The target is a DUF424 domain-containing protein from Archaea: MPQLSRKEKGSEIVITICDSELFGENFQEGDVKLEIDESFYGGEEATVDECLDALKEATIANMVGSIVEHAIEIGYVDPENVLEVEGVPHAQMARL

The starting antibody Fv, with its heavy (H:) and light (L:) chains each numbered sequentially: VH: EVQLVQSGAEVKKPGESLKISCKGSGYSSRSSLYGWVRQMPGKGLEWMGIIDSGLSEMRYSPSFQGQVTISADKSISTAYLQWSSLKASDTAMYYCARPGILFEGFTFWGQGTLVTVSS VL: DIVMTQSPDSLAVSLGERATINCKSSQSVYHDFFGGNLLAWYQQKPGQPPKLLIYWASTRASGVPDRFSGSGSGTDFTLTISSLQAEDVAVYYCQQADIRLSTFGQGTKVEIK

The two are predicted to dock like this:
Amino acid sequence: MPQLSRKEKGSEIVITICDSELFGENFQEGDVKLEIDESFYGGEEATVDECLDALKEATIANMVGSIVEHAIEIGYVDPENVLEVEGVPHAQMARL
Amino acid sequence: EVQLVQSGAEVKKPGESLKISCKGSGYSSRSSLYGWVRQMPGKGLEWMGIIDSGLSEMRYSPSFQGQVTISADKSISTAYLQWSSLKASDTAMYYCARPGILFEGFTFWGQGTLVTVSS
Amino acid sequence: DIVMTQSPDSLAVSLGERATINCKSSQSVYHDFFGGNLLAWYQQKPGQPPKLLIYWASTRASGVPDRFSGSGSGTDFTLTISSLQAEDVAVYYCQQADIRLSTFGQGTKVEIK
């Protein structure tokens, strides 16, 4: 189940989306680490559609897990910019 | 393997135009963000600006706004830094650089392009 | 713009001794994006591009020896080389690493005493 967090600060809308079953896990392949800190990623359970709607507003987004493939499908994430560590996809989006 | 390969050294005269390039390859060749950093001879690093090649959005340091043009062609994974009229004070090493996907700072750096502007 | 000020401008340290470089920002570099400080450290040797050493104030970049460490928060940051080696002779830069508007410190030259 993805969890969605939305934070506003000034002109920033920061969206984090992470599957709840990944919280507290650490993944590593070689020198590449992906650490899932619940204090950063924790939020409310949300549907895929709710997560994609939130991404529309985002000035910064950080996505881990199942949502990444959905973000690729709607063109928010370039599949070549996805970091995958131990089968866990991670992607970020930032508007300049 | 991630690489940023810049165009070769340039020797120019004041008033001439110039466009230098930075081509990404490997994992980063599909990245959308390219930054430019100036280093004048014997001086420190200066952040010039950044471009998102996918969205054609750019930001400039106030010191460089209106002084240079940053552009990109995503189809060939290439970013550009351009002057319409060079000055002697533009003599410097110019680096392209990009963050990794964690936006951690400049993880990848090109080899630099030395630009010499003299009469 | 956030001004990044390094101290000292140059530093001479005996081989095997600790080197400490300070970096102070004119404003907090804490950013809600990652819940952390957007502060990076770079090493630059003559004739080479800079190399990222530390990001997010304290996270060591891939392949960087563990004698390099970063610390600090808010506006005051430190790069420490716990046991200086000959290959560590370089200029070191801090950076406020916001992708929308970033600034470098003026640099600190580290030499062997």
């Amino acid at each position: 189940m993805p969890q969605l967090s939305r934070k506003e600060k000034g002109s920033e809308i920061v969206i984090t989306i992470c599957d709840s079953e990944l919280f507290g896990e650490n993944f590593q392949e070689g020198d590449v680490k992906l650490e899932i800190d619940e204090s950063f990623y924790g939020g409310e359970e949300a549907t895929v559609d709710e997560c994609l709607d939130a991404l529309k507003e985002a000035t910064i987004a950080n996505m881990v897990g199942s949502i990444v493939e959905h973000a690729i499908e709607i063109g928010y994430v370039d599949p070549e910019n996805v970091l995958e560590v131990e089968g866990v996809p991670h992607a970020q989006m930032a508007r300049l | 393997e991630v690489q940023l390969v810049q165009s070769g050294a340039e020797v120019k005269k004041p008033g001439e135009s110039l466009k230098i390039s930075c081509k990404g390859s490997g994992y980063s060749s599909r990245s959308s963000l390219y930054g430019w950093v100036r280093q004048m001879p014997g001086k420190g690093l200066e952040w010039m600006g950044i471009i998102d090649s996918g969205l054609s959005e750019m930001r400039y340091s106030p010191s460089f706004q209106g002084q240079v043009t940053i552009s990109a062609d995503k189809s060939i994974s290439t970013a550009y830094l351009q002057w319409s009229s060079l000055k002697a004070s533009d003599t410097a090493m110019y680096y392209c650089a990009r963050p990794g996907i964690l936006f951690e700072g400049f993880t990848f750096w090109g080899q630099g392009t030395l630009v010499t502007v003299s009469s | 713009d956030i001004v990044m000020t390094q101290s000292p401008d140059s530093l001479a340290v005996s081989l095997g001794e600790r080197a400490t470089i300070n970096c102070k920002s004119s404003q907090s570099v804490y950013h809600d994006f990652f819940g952390g400080n957007l502060l990076a450290w770079y090493q630059q040797k003559p004739g080479q591009p800079p190399k990222l050493l530390i990001y997010w104030a304290s996270t060591r970049a891939s392949g960087v020896p563990d004698r390099f460490s970063g610390s600090g928060s808010g506006t005051d940051f430190t790069l420490t080389i716990s046991s200086l080696q000959a290959e560590d002779v370089a200029v070191y830069y801090c950076q406020q690493a916001d992708i929308r508007l970033s600034t470098f410190g003026q640099g600190t030259k580290v030499e062997i005493k």

All structures here are modeled, so read every effect on binding as a prediction rather than a measurement.

## Design 1: Three mutations in two loops

With H:L102F, H:F103L and L:D32E, the predicted interface is about as good as that of the starting antibody, our first baseline. In CDR-H3, H:F103 rests against the target's Q92 and A94 (target residues carry no prefix). After the swap, both positions only graze Q92. In CDR-L1, the longer glutamate keeps the aspartate's salt bridge to K9. The pose shifts, trading some contacts for others, and the baseline stays.

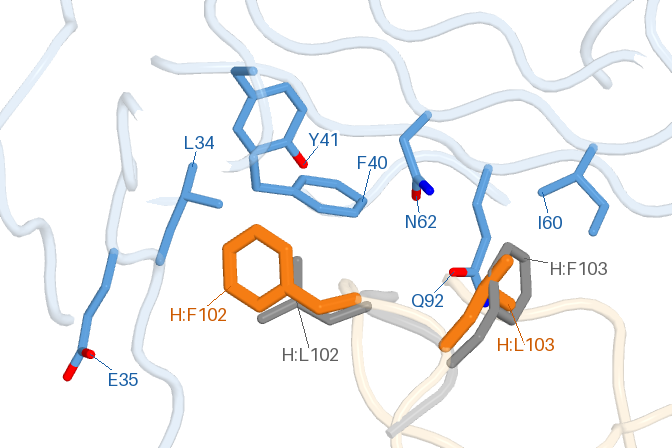
H:L102F and H:F103L near F40, I60 and Q92, with the old binder overlaid on the new pose, old side chains in gray, new ones in orange and target residues in blue. Here and below, any dashes link polar atoms that lie close in one sampled model; the text follows the consensus of the predictions, so the two can differ.

## Design 2: Proline in CDR-L1

In silico, L:F33P should raise affinity by a wide margin. The phenylalanine lies against V14, I60 and Q92, whereas the proline sits on the strand residues K7, K9, E12 and V14. Its compact ring restricts the backbone, which may hold the loop in a shape that suits this surface. The pose moves too: H:R30 gives up packing on E80 to reach L83 and H90, hydrogen bonding to the latter. This becomes the baseline.

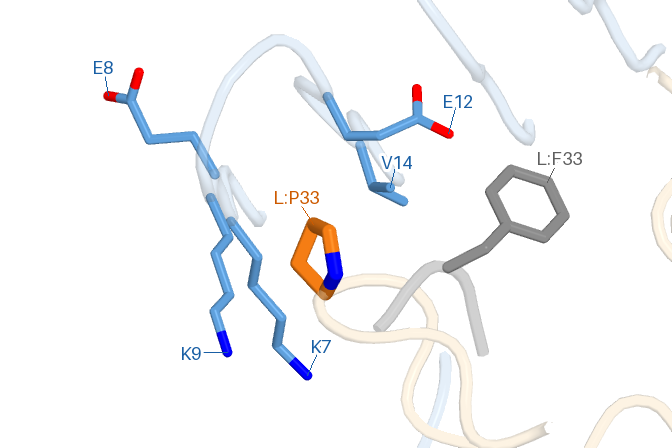
L:F33P beside K7, E8, K9, E12 and V14, with the old binder overlaid on the new pose.

## Design 3: Aspartate in CDR-L1

L:P33D is expected to lower affinity sharply. The aspartate forms a salt bridge with K9, touches V14 and I60, and makes a backbone hydrogen bond to N62. But it leaves K7 and E12, and the pose shifts, pulling H:R30 off L83 and H90. The new polar bonds apparently cannot pay for losing proline's fit and placing a charge against nonpolar side chains. Proline stays.

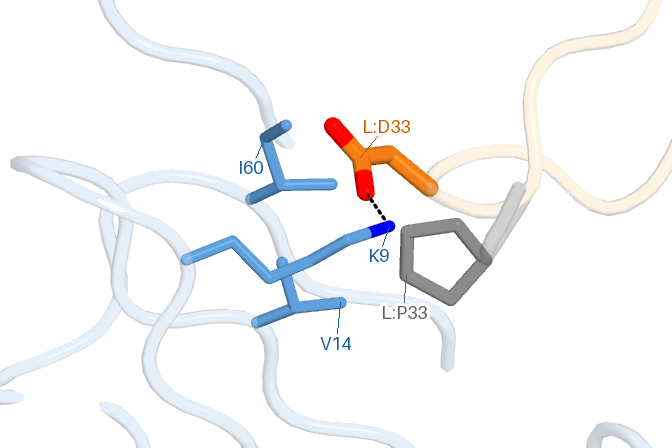
L:P33D with K9, V14 and I60, the old binder overlaid on the new pose.

## Design 4: Threonine in CDR-H1

For H:R30T, the prediction is that binding goes up. Threonine keeps arginine's packing on L83, H90 and Q92, adds A91, and hydrogen bonds to Q92 instead of H90. A short, branched side chain with a hydroxyl probably nestles against this strand more easily than a long, flexible one. Next door, H:S31 regains a backbone hydrogen bond to N81. The mutation joins the baseline.

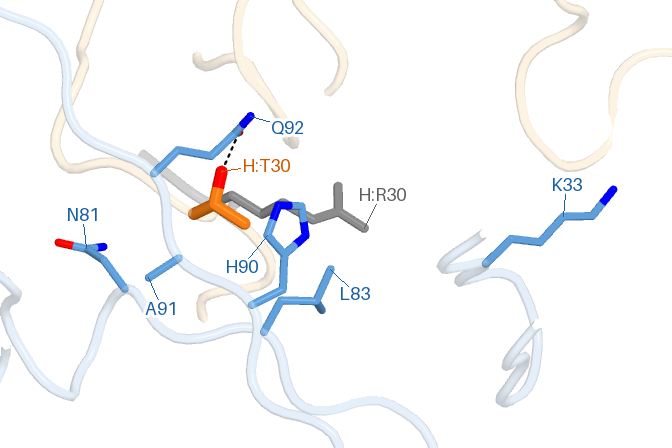
H:R30T among N81, L83, H90, A91 and Q92.

## Design 5: Lysine in CDR-H1

With H:T30K, modeled binding deteriorates relative to the baseline. Lysine loses all of threonine's contacts and merely brushes the loop residues E80, N81 and V82. The H:S31 bond to N81 goes as well. Like arginine, lysine seems a poorer match for a site that suits something short, so threonine stays.

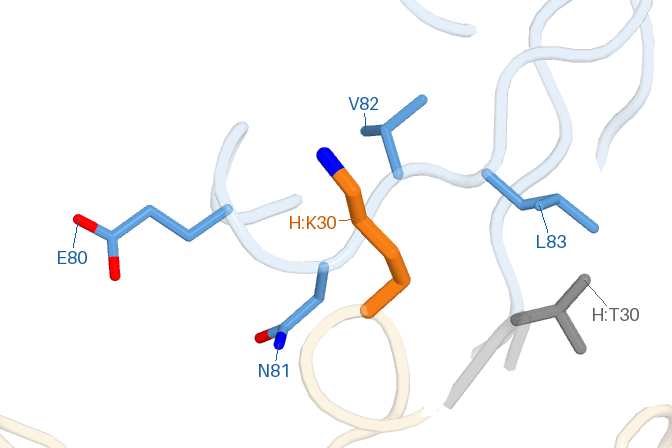
H:T30K near E80, N81, V82 and L83, with the old binder overlaid on the new pose.

## Design 6: Two mutations in CDR-H2

The computed binding call for H:D52N with H:G54H is a gain. Asparagine keeps the packing on L96 and adds a hydrogen bond to the backbone of A94, plausibly because its amide can donate one where aspartate cannot. Glycine has no steady contact, while histidine bonds to the backbone of G75 and Y76 and leans on D78. Nearby, H:L55 picks up M93 and H:E57 picks up R95. Either mutation could be responsible, and both are carried forward.

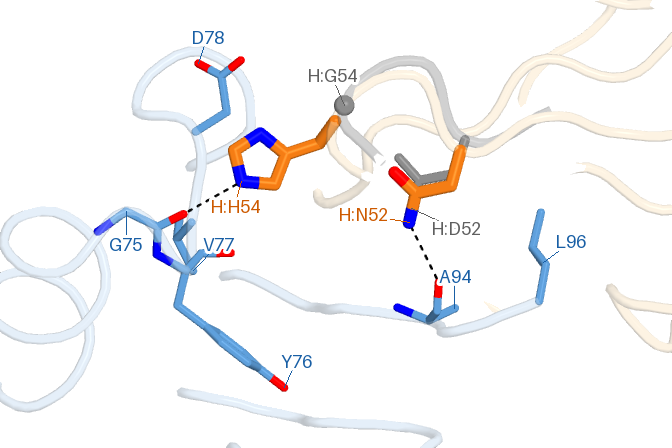
H:D52N and H:G54H with the G75–D78 loop, A94 and L96.

## Design 7: A pair of phenylalanines

H:L55F with L:Y30F gives a predicted interface roughly equal to the baseline's. In CDR-H2, phenylalanine keeps leucine's contacts with M93 and R95 and adds Y76, to no evident benefit. Light-chain position 30, in CDR-L1, has no lasting contact with the target as either residue. The baseline is unchanged.

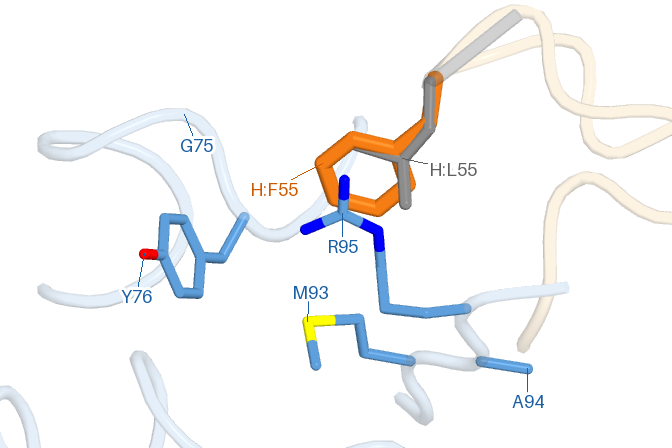
H:L55F beside Y76, M93, A94 and R95.

## Design 8: Methionine in CDR-L1

In the model, L:H31M should lower affinity substantially. Histidine both touches E12 and hydrogen bonds to it. Methionine still touches it, but its side chain has no donor for the carboxylate, which likely explains part of the drop. Contacts fade elsewhere too, including H:L55 with R95 and H:L102 with I60. Histidine stays.

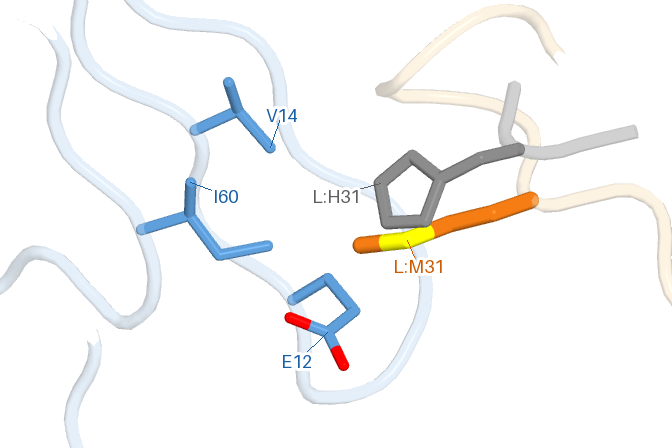
L:H31M with E12, V14 and I60.

## Design 9: Serine in CDR-H2

H:R59S is expected to leave affinity essentially intact. Arginine lies against L96 and hydrogen bonds to its backbone. Serine hardly reaches it, and L:I99 loses its L96 contact too. Several other binder residues surround L96, which may make these contacts dispensable. With nothing gained, the baseline keeps arginine.

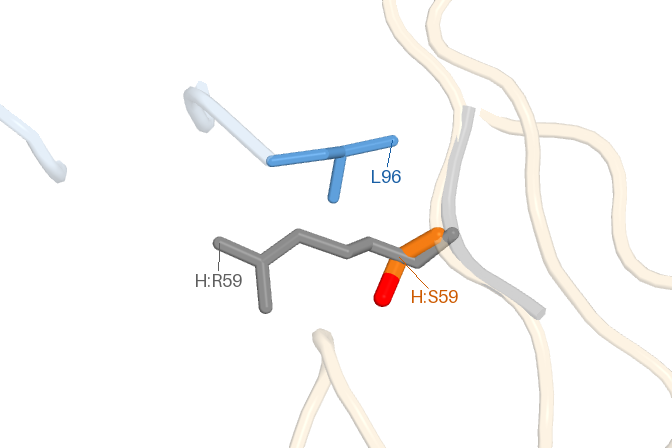
H:R59S next to L96.

## Design 10: Aromatics in three loops

For H:S29F, H:H54F and L:P33Y together, predicted binding is far down. H:F29 finds L83 and H90, where serine only skims the E80–V82 loop. H:F54 covers G75 through D78 but cannot make histidine's hydrogen bonds. L:Y33 leaves K7 and E12 for I60 and a hydrogen bond to N62. Losing proline is a reasonable suspect given design 3, though the three effects cannot be separated. None is kept.

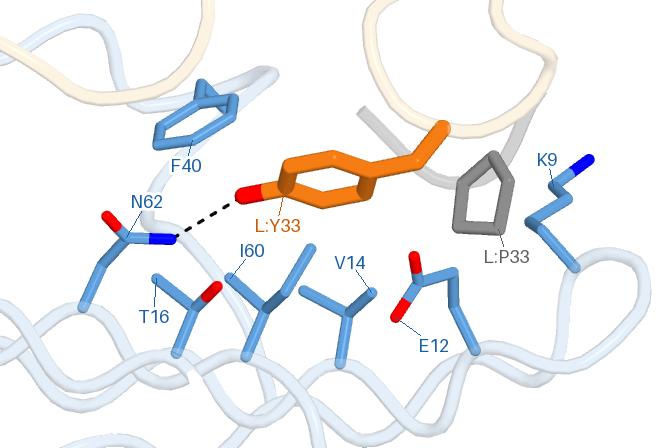
L:P33Y among K9, E12, V14, I60 and N62.

## Design 11: Two valines and an aspartate

With H:S31V, H:L102D and L:P33V, computed binding deteriorates severely. H:V31 touches Q92 but lacks serine's backbone bond to N81. H:L102 packs against I60, Q92 and A94 and bonds to Q92 through its backbone, and aspartate trades all that for a hydrogen bond to Y41. L:V33 holds K7 and V14 and touches E8, but loses K9 and E12. Any of these changes could contribute, and the baseline stands.

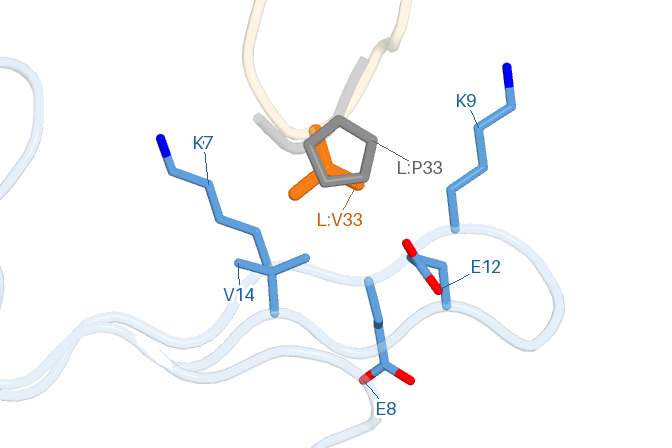
L:P33V with K7, E8, K9, E12 and V14.

## Design 12: Tryptophan in CDR-L1

The predicted call for L:P33W is a loss. The large ring settles on V14, F40 and I60, abandoning K7, K9 and E12. Its neighbor L:H31 loses both its packing and its hydrogen bond with E12, which suggests that bulk here disturbs the rest of the loop. Proline remains.

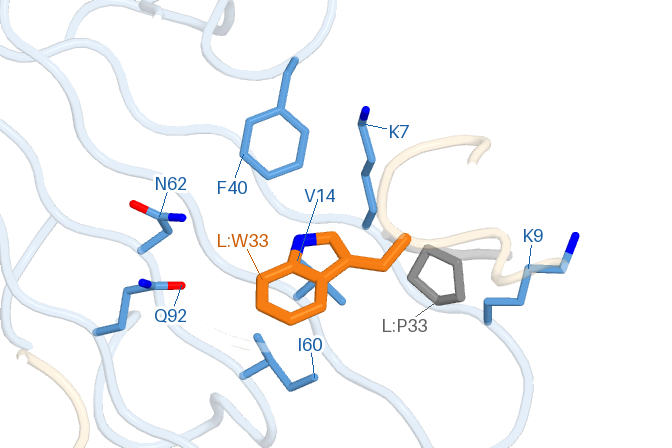
L:P33W among K7, K9, V14, F40 and I60.

## Design 13: Mutations in CDR-H1 and CDR-L1

H:S28G, L:Y30F and L:F34Y together give a modeled interface better than the baseline's. Heavy-chain position 28 only grazes L83 before and after, and light-chain position 30 still has no steady partner. The main change in contacts is at light-chain position 34. Phenylalanine touches only the helix residue F40, while tyrosine also packs against I60 and N62 and hydrogen bonds to N62 and Q92. The added hydroxyl is a plausible explanation, although it is not tested alone. All three enter the baseline.

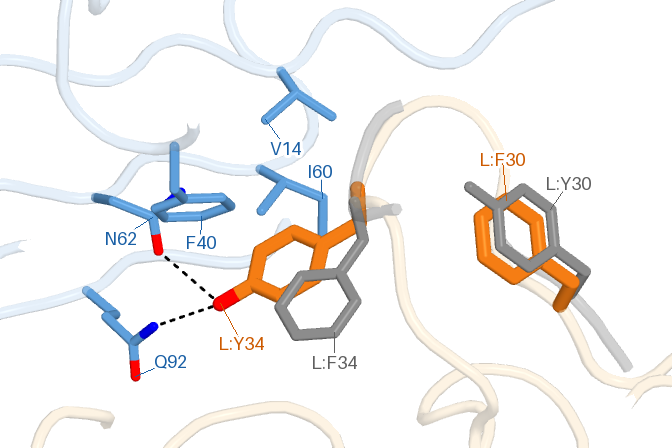
L:F34Y and L:Y30F, shown with V14, F40, I60, N62 and Q92.

## Design 14: Two mutations in CDR-H3

In silico, H:L102D with H:F103Y should lower affinity greatly. Aspartate keeps the backbone bond to Q92 and adds hydrogen bonds to N62 and H90, but gives up leucine's packing on Q92 and A94. Tyrosine rests on I60 just as phenylalanine does, while L:Y34 loses its bond to Q92. Burying a charge where leucine fits may be costly, in line with design 11, but neither design isolates it. The baseline holds.

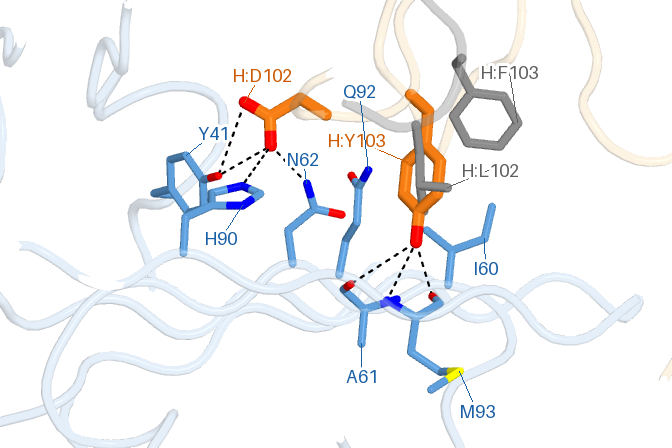
H:L102D and H:F103Y near I60, N62, H90 and Q92, with the old binder overlaid on the new pose.

## Design 15: Arginine and phenylalanine in the heavy chain

H:T30R with H:H54F is expected to lower affinity. Arginine touches only N81, forfeiting threonine's packing on L83 and H90–Q92 and both its hydrogen bonds to Q92. Phenylalanine contacts Y76 and D78 in place of histidine's packing on M93 and bond to the G75 backbone. The arginine result echoes designs 4 and 5, though either mutation may contribute. Neither is kept.

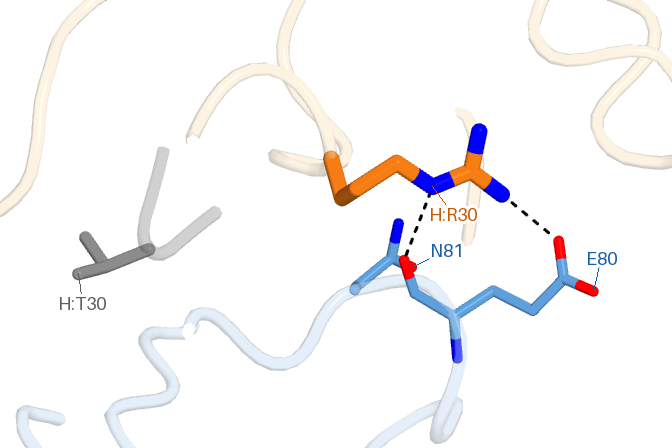
H:T30R beside E80 and N81, with the old binder overlaid on the new pose.

## The final antibody

The best overall is design 13: VH: EVQLVQSGAEVKKPGESLKISCKGSGYGSTSSLYGWVRQMPGKGLEWMGIINSHLSEMRYSPSFQGQVTISADKSISTAYLQWSSLKASDTAMYYCARPGILFEGFTFWGQGTLVTVSS VL: DIVMTQSPDSLAVSLGERATINCKSSQSVFHDPYGGNLLAWYQQKPGQPPKLLIYWASTRASGVPDRFSGSGSGTDFTLTISSLQAEDVAVYYCQQADIRLSTFGQGTKVEIK

It carries H:S28G, H:R30T, H:D52N, H:G54H, L:Y30F, L:F33P and L:F34Y. Its interface is modeled with confidence, and it is predicted to bind far better than the starting antibody.

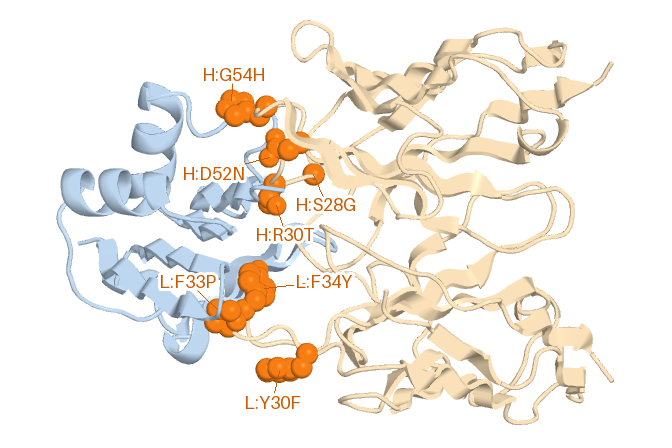
The final complex, with the target in pale blue, the binder in pale orange and side chains that differ from the start as orange spheres.

## What this target wants

The predictions most clearly favor three residues: a compact, rigid L:P33 against K7–K9 and V14, a hydrogen bond donor at L:H31 for E12, and a short, polar H:T30 against L83 and H90–Q92.

On evidence from combined mutations, they also favor H:N52 and H:H54 as donors to the target's backbone, L:Y34 reaching N62 and Q92, and a nonpolar H:L102 on Q92 and A94. Salt bridges from L:D32 to K9 and L:R100 to E12, along with the packing around L96, round out the modeled interface, though H:R59 appears dispensable.

The predictions argue against replacing L:P33 with charged or bulky residues, putting methionine in place of L:H31, or using long, basic side chains in place of H:T30. More tentatively, they disfavor aspartate at H:L102 and phenylalanine at H:H54. New salt bridges or extra aromatic contacts do not by themselves improve predicted binding, especially when they displace a residue that already fits.